# Tuning an antibody against an Aha1 family protein

A tryptophan sat on a strand of the target, offering a broad aromatic surface in a site edged with acidic side chains. The target was an Activator of Hsp90 ATPase 1 family protein from Rhodobacterales, and the binder was an antibody Fv. Every structure here was computed, and each gain or loss is likewise an estimate rather than a measurement.

Target sequence: MVDETHTGRLEIQRRYPHPVDRVFQAWTDAEHVKPWWGPADFTATQFENDFREGGAWRAVIVGPDGHSYGQSGRYTRIEANRLIAFTFRWDEDDAPDTEITVGFAPEGDRTLVTFRQSPFRDDESRTSHEAGWRECLDRLGARLGEGRR

Starting binder: VH: EVQLQESGPSLVKPSQTLSLTCSVTGDSSIRDKWSWIRKFPGNKLEYMGYIAFAGLKNYHPSLKSRISITRDTSKNQYYLQLNSVTTEDTATYYCARDILEYWGQGTSVTVSS VL: DIVLTQSPATLSVTPGDSVSLSCRASQSVSNYLHWYQQKSHESPRLLIKYVSQSVSGIPSRFSGSGSGTDFTLSINSVETEDFGMYFCQQSGSKSETFGGGTKLEIK

This is the structural model for those sequences.
């Protein structure tokens, strides 16, 4: 069987007024990731990762309803200050894994982050993930601003 | 402000599929949780299930084999399908949003020959 | 499933009385316990969220307390519009459940 289609992919770009090594570092250690991980009004109550190619990661986020949503995956590629790639799944869902890439590009004293995820089974899934990640990446920006002094 | 309105048949025959629509007007968010609840004769409430952000779903264990909750964000509509109904599925059906702050008016469904 | 047991099943009071409604969970739900009112011919209405947090548009005579497995809804000086059914609901598990309800009626 030949899979000639997939429903979609998402791409989000954000420019942070911080140097690339600082923005990259926010993705590397669970202690640094956990505070900004998840959509608005969600709290990551767990985040664990073995930050290396082939290393596993997992998280639990809790929404306003009090429900826990488990996430997990594995790092597939890490290039310091340039790229983090990892797989993503919801633990409660039978959907196939997606792949996420986070690209980091210095722009003077600023950093351009390019977030990509694919493949999604349908447009509803793609759209809802994009909304969640946009909020999550805004939280990253707010977190970085707290320490910009 | 958000308003919810259920629609669908008021009478369904046993063994058929009950299909209900929740139409939402006003502000809606893709990350909200949208729930279906039913009230049986005798004032018992049952939380049937939900569709949440990222399309994640959860169903009451007793219904899992025959329930489906879906959505169409382009129409701002949420759907309940309940297969193989029996007279025990006779109830008033409600849709509601996140921590059940907003409720529709409810729609009465009778399952009868 | 987490069972929520509400007591009493029926509470008869005179307007002006202050009352307390009980909800007990079969296991801890942390602070994910919410209270609803349902009057005749109406949909349920959220009164209190997260045990004790106020909800916009709800009179201040409604308050909630408790933790873990034991929760209370208090109505200070019951008014005639308060008669009806009261339900607790937990969202601490994905199999969310409602209590069996307490009917508040005029004495």
């Amino acid at each position: 069987m030949v899979d000639e289609t997939h429903t979609g992919r998402l791409e989000i770009q954000r420019r942070y007024p911080h140097p690339v090594d600082r923005v990259f570092q926010a993705w590397t250690d669970a202690e640094h990731v956990k505070p900004w991980w998840g959509p608005a009004d969600f709290t990551a109550t767990q985040f664990e990762n073995d930050f290396r190619e082939g290393g596993a990661w997992r998280a639990v986020i809790v929404g306003p309803d009090g429900h826990s949503y488990g996430q997990s995956g594995r790092y597939t590629r890490i290039e310091a200050n340039r790229l983090i790639a990892f797989t993503f799944r919801w633990d409660e869902d039978d959907a196939p894994d997606t792949e996420i890439t986070v690209g980091f590009a210095p722009e003077g004293d600023r950093t351009l982050v390019t977030f990509r995820q694919s493949p999604f089974r349908d447009d509803e899934s793609r759209t809802s993930h994009e909304a969640g990640w946009r909020e999550c990446l805004d939280r990253l920006g707010a977190r970085l601003g707290e320490g910009r002094r | 402000e958000v308003q919810l309105q259920e629609s669908g048949p008021s009478l369904v025959k046993p063994s058929q599929t009950l299909s209900l629509t929740c139409s939402v007007t006003g502000d809606s968010s893709i990350r909200d949780k949208w729930s279906w609840i039913r009230k049986f004769p005798g004032n018992k409430l049952e939380y049937m299930g939900y569709i949440a952000f990222a399309g994640l779903k959860n169903y009451h264990p007793s219904l899992k084999s025959r329930i489906s909750i879906t959505r169409d964000t382009s129409k701002n509509q949420y759907y309940l399908q309940l297969n193989s109904v029996t007279t025990e599925d006779t109830a008033t059906y409600y849709c509601a949003r996140d921590i059940l702050e907003y409720w529709g008016q409810g729609t009465s469904v009778t399952v009868s020959s | 499933d987490i069972v929520l047991t509400q007591s009493p099943a029926t509470l008869s009071v005179t307007p002006g009385d202050s009352v307390s409604l009980s909800c007990r969970a079969s296991q801890s739900v942390s602070n994910y316990l919410h209270w609803y009112q349902q009057k005749s011919h109406e949909s349920p209405r959220l009164l209190i969220k997260y045990v004790s947090q106020s909800v916009s548009g709800i009179p201040s005579r409604f308050s909630g307390s408790g933790s873990g497995t034991d929760f209370t809804l208090s109505i200070n000086s019951v008014e005639t519009e308060d008669f009806g059914m009261y339900f607790c609901q937990q969202s601490g598990s994905k199999s969310e459940t409602f209590g069996g309800g307490t009917k508040l009626e005029i004495k």

Binder residues carry H: for the heavy chain or L: for the light chain, numbered sequentially along each. Residues without a prefix, such as that tryptophan, W90, or the histidine H67, belong to the target. Each design was built on and compared with the best one so far, called the reference.

## H:I99P + L:Y50H

The binder bearing H:I99P + L:Y50H was predicted to engage the target less tightly than the reference. H:I99 in CDR-H3 had rested against D65, while L:Y50 in CDR-L2 hydrogen-bonded to the P64 backbone. The variant could not be placed reliably. Proline may have distorted its loop, or the shorter histidine may have fallen out of reach.

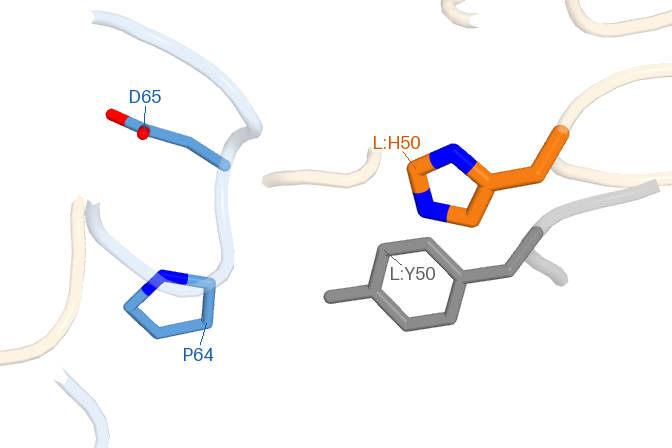
L:Y50H near P64 and D65, with the old side chain gray, the new one orange and target residues blue. Dashes in these pictures mark polar contacts in a single prediction; the text follows the consensus of the predictions, so the two can differ.

## H:R31I + H:F53P

The H:R31I + H:F53P variant bound far less strongly in the model. H:R31 in CDR-H1 had formed salt bridges with D41 and E135, and H:F53 in CDR-H2 had covered a hydrophobic patch of P39, F42, I61, Y69 and W90. No dependable pose emerged. Isoleucine offers acids no polar partner, and proline restricts the backbone, so either could have hurt.

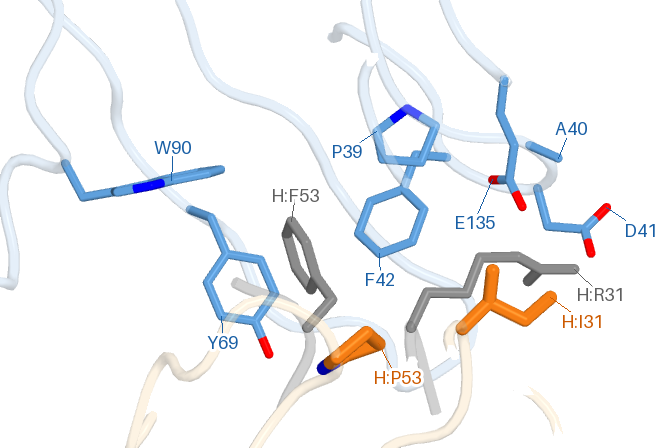
H:F53P + H:R31I laid onto the earlier pose, near P39, D41, F42, Y69, W90 and E135.

## H:Y50W + H:L56G

Relative to the reference, H:Y50W + H:L56G seemed to strongly disfavor complex formation. In CDR-H2, H:Y50 had hydrogen-bonded to H67 and Y69, and H:L56 had leaned on Y69 and W90. The new arrangement was uncertain, but tryptophan lacks the tyrosine hydroxyl, and glycine has no side chain to cover those rings.

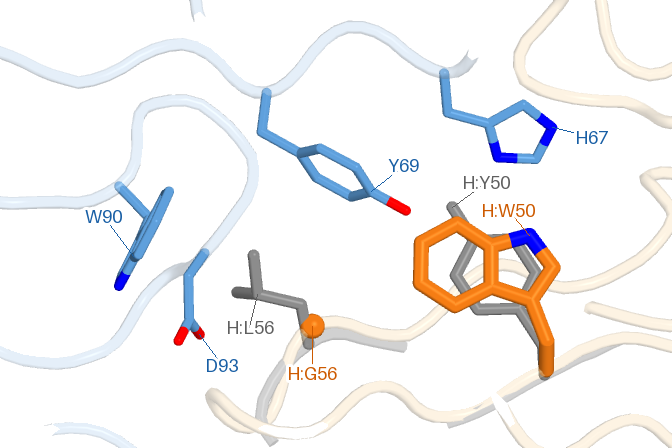
H:Y50W + H:L56G laid onto the earlier pose, near H67, Y69, W90 and D93.

## H:L56F + L:G92S

Per the model, H:L56F + L:G92S probably lowered affinity sharply, and no convincing pose was found. A rigid phenyl ring may have fitted Y69 and W90 less well than leucine. L:G92 in CDR-L3 had made no lasting contact, though replacing a glycine can disturb a loop.

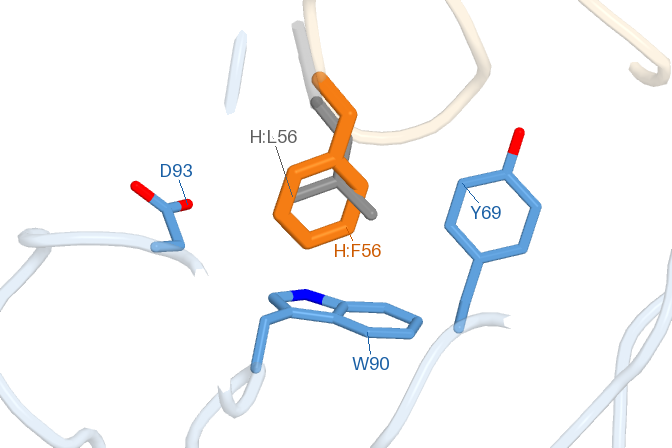
H:L56F beside Y69, W90 and D93.

## L:E96Y

Introducing L:E96Y lowered the predicted affinity. This CDR-L3 glutamate had sat close to the like charge of D65, but it also touched and hydrogen-bonded to H67. Tyrosine removed the charge yet gave no trustworthy pose, suggesting that its bulk or the lost H67 bond outweighed any relief.

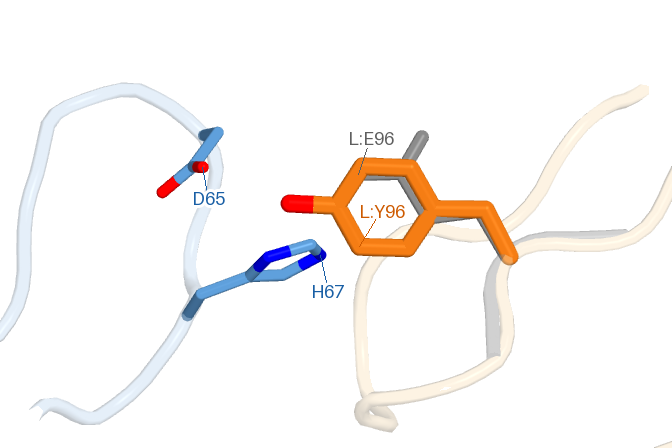
L:E96Y laid onto the earlier pose, near D65 and H67.

## L:S91T

Owing to L:S91T, the modelled complex weakened. L:S91 in CDR-L3 had hydrogen-bonded to the D65 backbone and, through its own backbone, to H67. Threonine kept the first bond and lost the second, perhaps because its extra methyl group nudged the loop.

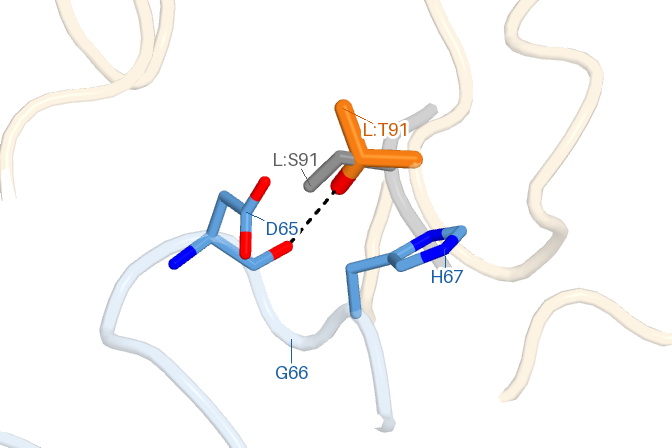
L:S91T beside D65, G66 and H67.

## H:I30P + H:K33V

The binder bearing H:I30P + H:K33V was expected to hold the target less tightly. In CDR-H1, H:I30 had touched S128, and H:K33 had lain against D65 in a salt bridge. The pose became unreliable. Valine cannot pair with an acid, and proline may have reshaped the loop.

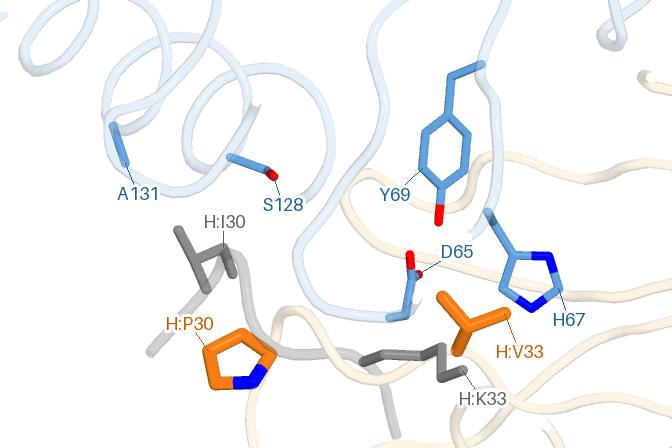
H:K33V + H:I30P near D65, H67, Y69, S128 and A131.

## H:F53V + H:D98G

The H:F53V + H:D98G variant was predicted to engage the target more strongly, and it became the reference. Valine kept F42, Y69 and W90 while giving up I61 and P39, and H:R31 now met P39. H:D98 in CDR-H3 had only grazed P64 and D65, and glycine made no stable contact. A snugger fit or the removal of an acid near D65 could explain the gain, but neither change was tested alone.

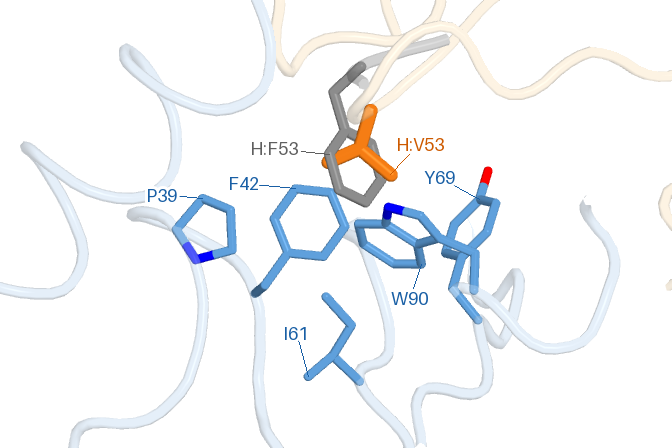
H:F53V among P39, F42, I61, Y69 and W90.

## H:V53T + H:A54R

Relative to the new reference, H:V53T + H:A54R seemed to make complex formation much less favorable. H:V53 had nestled against F42, Y69 and W90, and H:A54 against W90 and H129. With no reliable pose, the cause remained an inference: a hydroxyl and a long, charged side chain both look ill suited to this close, aromatic setting.

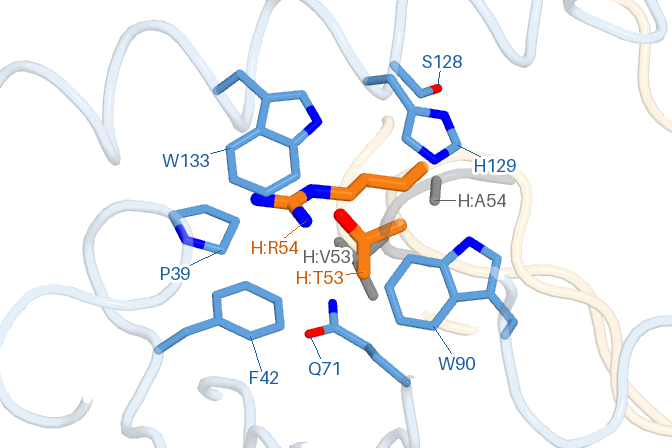
H:A54R + H:V53T near P39, F42, W90 and H129.

## H:I30F + H:Y50L

Per the model, H:I30F + H:Y50L probably reduced affinity. Phenylalanine traded S128 for A131, G132 and E135, while leucine lost the tyrosine's contact with H67. Backbone hydrogen bonds appeared from H:A54 to W90 and H129 and from H:K57 to D93, but H:R31 left P39. These mixed shifts did not clearly explain the decline.

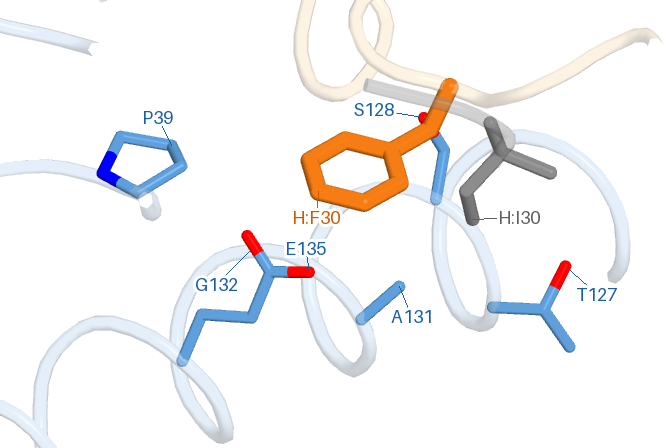
H:I30F near S128, A131, G132 and E135.

## H:G55A

Introducing H:G55A raised the predicted affinity, and the change was carried forward. This CDR-H2 glycine had merely brushed S128. Alanine settled against E124, and the framework residue H:R71 gained a hydrogen bond to S128. The methyl group may have filled a small gap beside the target helix or steadied the loop.

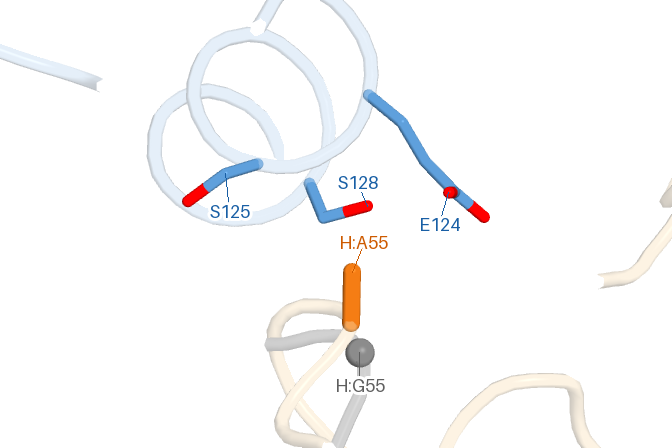
H:G55A beside E124, S125 and S128.

## H:R31W + L:E96N

Owing to H:R31W + L:E96N, the computed complex weakened. H:R31 had lain on P39 and F42 and formed a salt bridge with E135. Tryptophan kept those partners and added A131 and G132, but held E135 with a neutral hydrogen bond. Asparagine lost the glutamate's faint touch on H67, while H:K57 gained a salt bridge with E124. Broader contact did not bring a better result, and the reason was unclear.

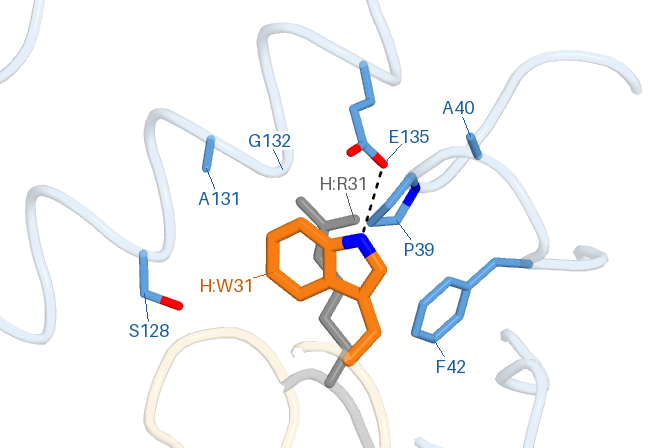
H:R31W near P39, F42, A131, G132 and E135.

## H:R31Y + H:Y50L

The binder bearing H:R31Y + H:Y50L was predicted to grip less tightly than the reference. Tyrosine retained P39 and F42, reached P64 and replaced the E135 salt bridge with a hydrogen bond. H:Y50 had by now only skimmed E92, and leucine found no regular partner. H:L56 also slipped off Y69, which may have contributed.

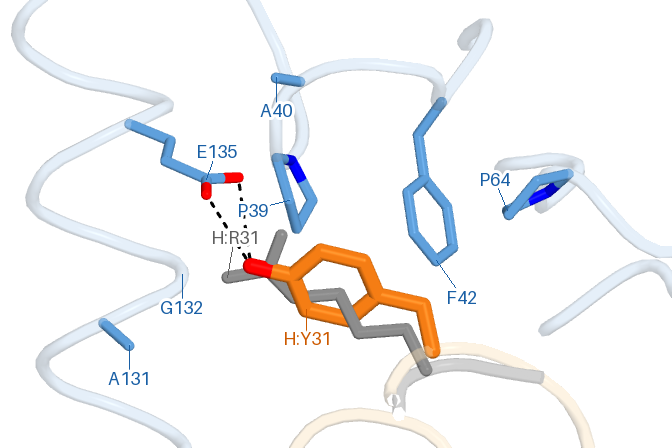
H:R31Y near P39, F42, P64 and E135.

## H:I30P + H:R31Y

The H:I30P + H:R31Y variant engaged the target far less strongly in the prediction. Tyrosine again touched P39 and F42 and hydrogen-bonded to E135 in place of the salt bridge. Neither residue at H:30 made a steady contact, so the size of the drop may reflect proline straining CDR-H1.

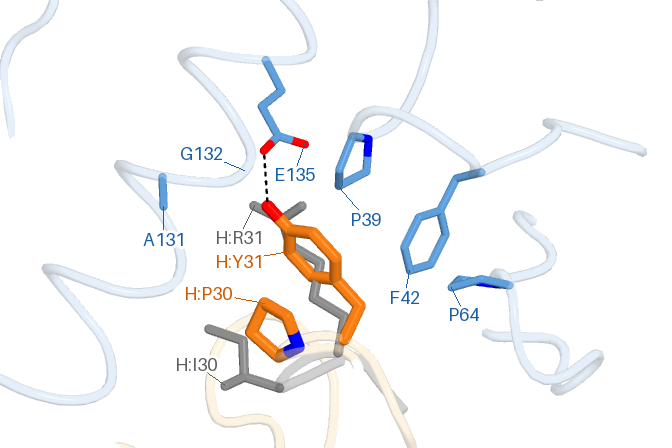
H:R31Y + H:I30P near P39, F42, A131 and E135.

## H:V53Y

Relative to the reference, H:V53Y seemed to disfavor complex formation. Tyrosine kept F42, Y69 and W90, added P39 and made a backbone hydrogen bond to Y69. Although H:A54 gained a backbone bond to S128, it lost H129, while H:R31 lost P39 and H:R71 its bond to S128. The larger ring apparently made room at its neighbors' expense.

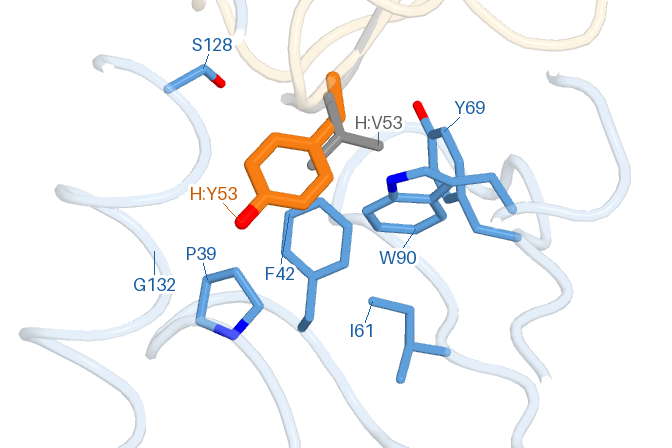
H:V53Y among P39, F42, I61, Y69 and W90.

## H:R31T + H:Y50L

Per the model, H:R31T + H:Y50L probably boosted affinity, and both changes were kept. Threonine gave up F42 and the salt bridge, but touched P39, A131 and E135 and hydrogen-bonded to E135. Leucine only brushed H67, where tyrosine had skimmed E92.

The pose shifted: H:I30 met A131, H:K57 paired with E124, and H:D32 escaped the like charge of D65. H:K33 exchanged its H67 contact and backbone bond to D65 for packing against D65. The same leucine had accompanied H:R31Y on this reference, so threonine outperformed tyrosine, perhaps because its small size let the binder reseat.

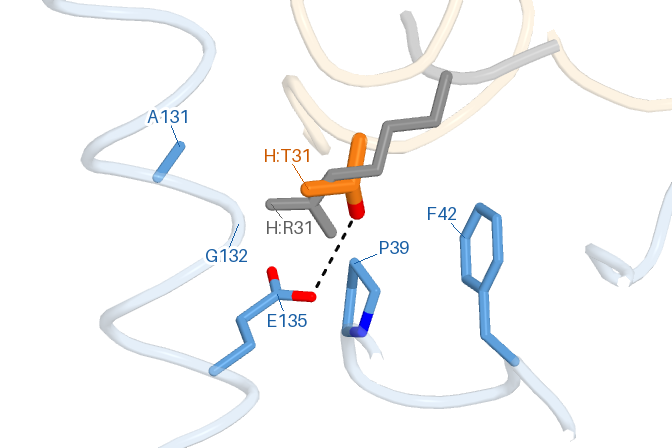
H:R31T near P39, F42, A131, G132 and E135.

## The resulting binder

The best design carried H:R31T + H:Y50L + H:F53V + H:G55A + H:D98G. It had a confidently modelled interface and was predicted to bind far better than the start.

Final binder: VH: EVQLQESGPSLVKPSQTLSLTCSVTGDSSITDKWSWIRKFPGNKLEYMGLIAVAALKNYHPSLKSRISITRDTSKNQYYLQLNSVTTEDTATYYCARGILEYWGQGTSVTVSS VL: DIVLTQSPATLSVTPGDSVSLSCRASQSVSNYLHWYQQKSHESPRLLIKYVSQSVSGIPSRFSGSGSGTDFTLSINSVETEDFGMYFCQQSGSKSETFGGGTKLEIK

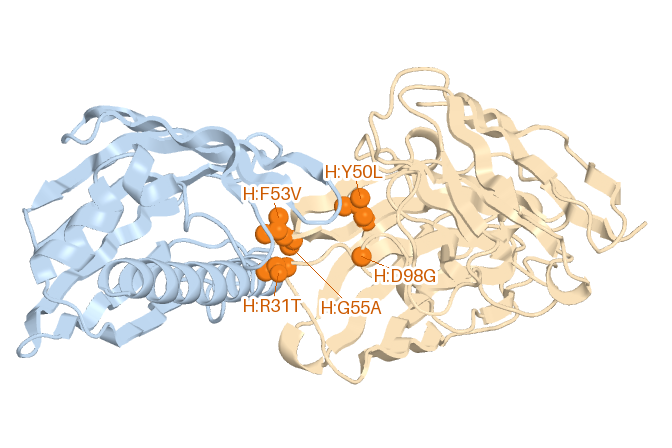
The final complex, with the target pale blue, the binder pale orange and the changed side chains as orange spheres.

## What this target wants from a binder

The predictions favored modest, nonpolar side chains in CDR-H2 against the aromatic patch of F42, Y69 and W90, supplied by H:A52, H:V53, H:A54 and H:L56. Along the neighboring helix, they favored H:A55 against E124, the positive H:K57 paired with it, and a small hydrogen-bonding residue, H:T31, at E135. Framework residues H:T70, H:R71 and H:T73 added support at E124 and T127.

The stretch from P64 to S68 suited precisely placed hydrogen bonds from L:Y50, L:S91, L:K94 and L:E96. L:K94 also paired with E92, while H:K33 and H:I99 flanked D65.

The predictions argued against tyrosine at H:53 or L:96 and even an added methyl at L:91. Designs that introduced loop prolines, placed aromatics at H:30 or H:31, replaced H:L56 or made H:53 and H:54 polar also fared worse, although those changes always came in pairs. Overall, the model favored side chains that left their neighbors well seated over those that simply touched more of the target.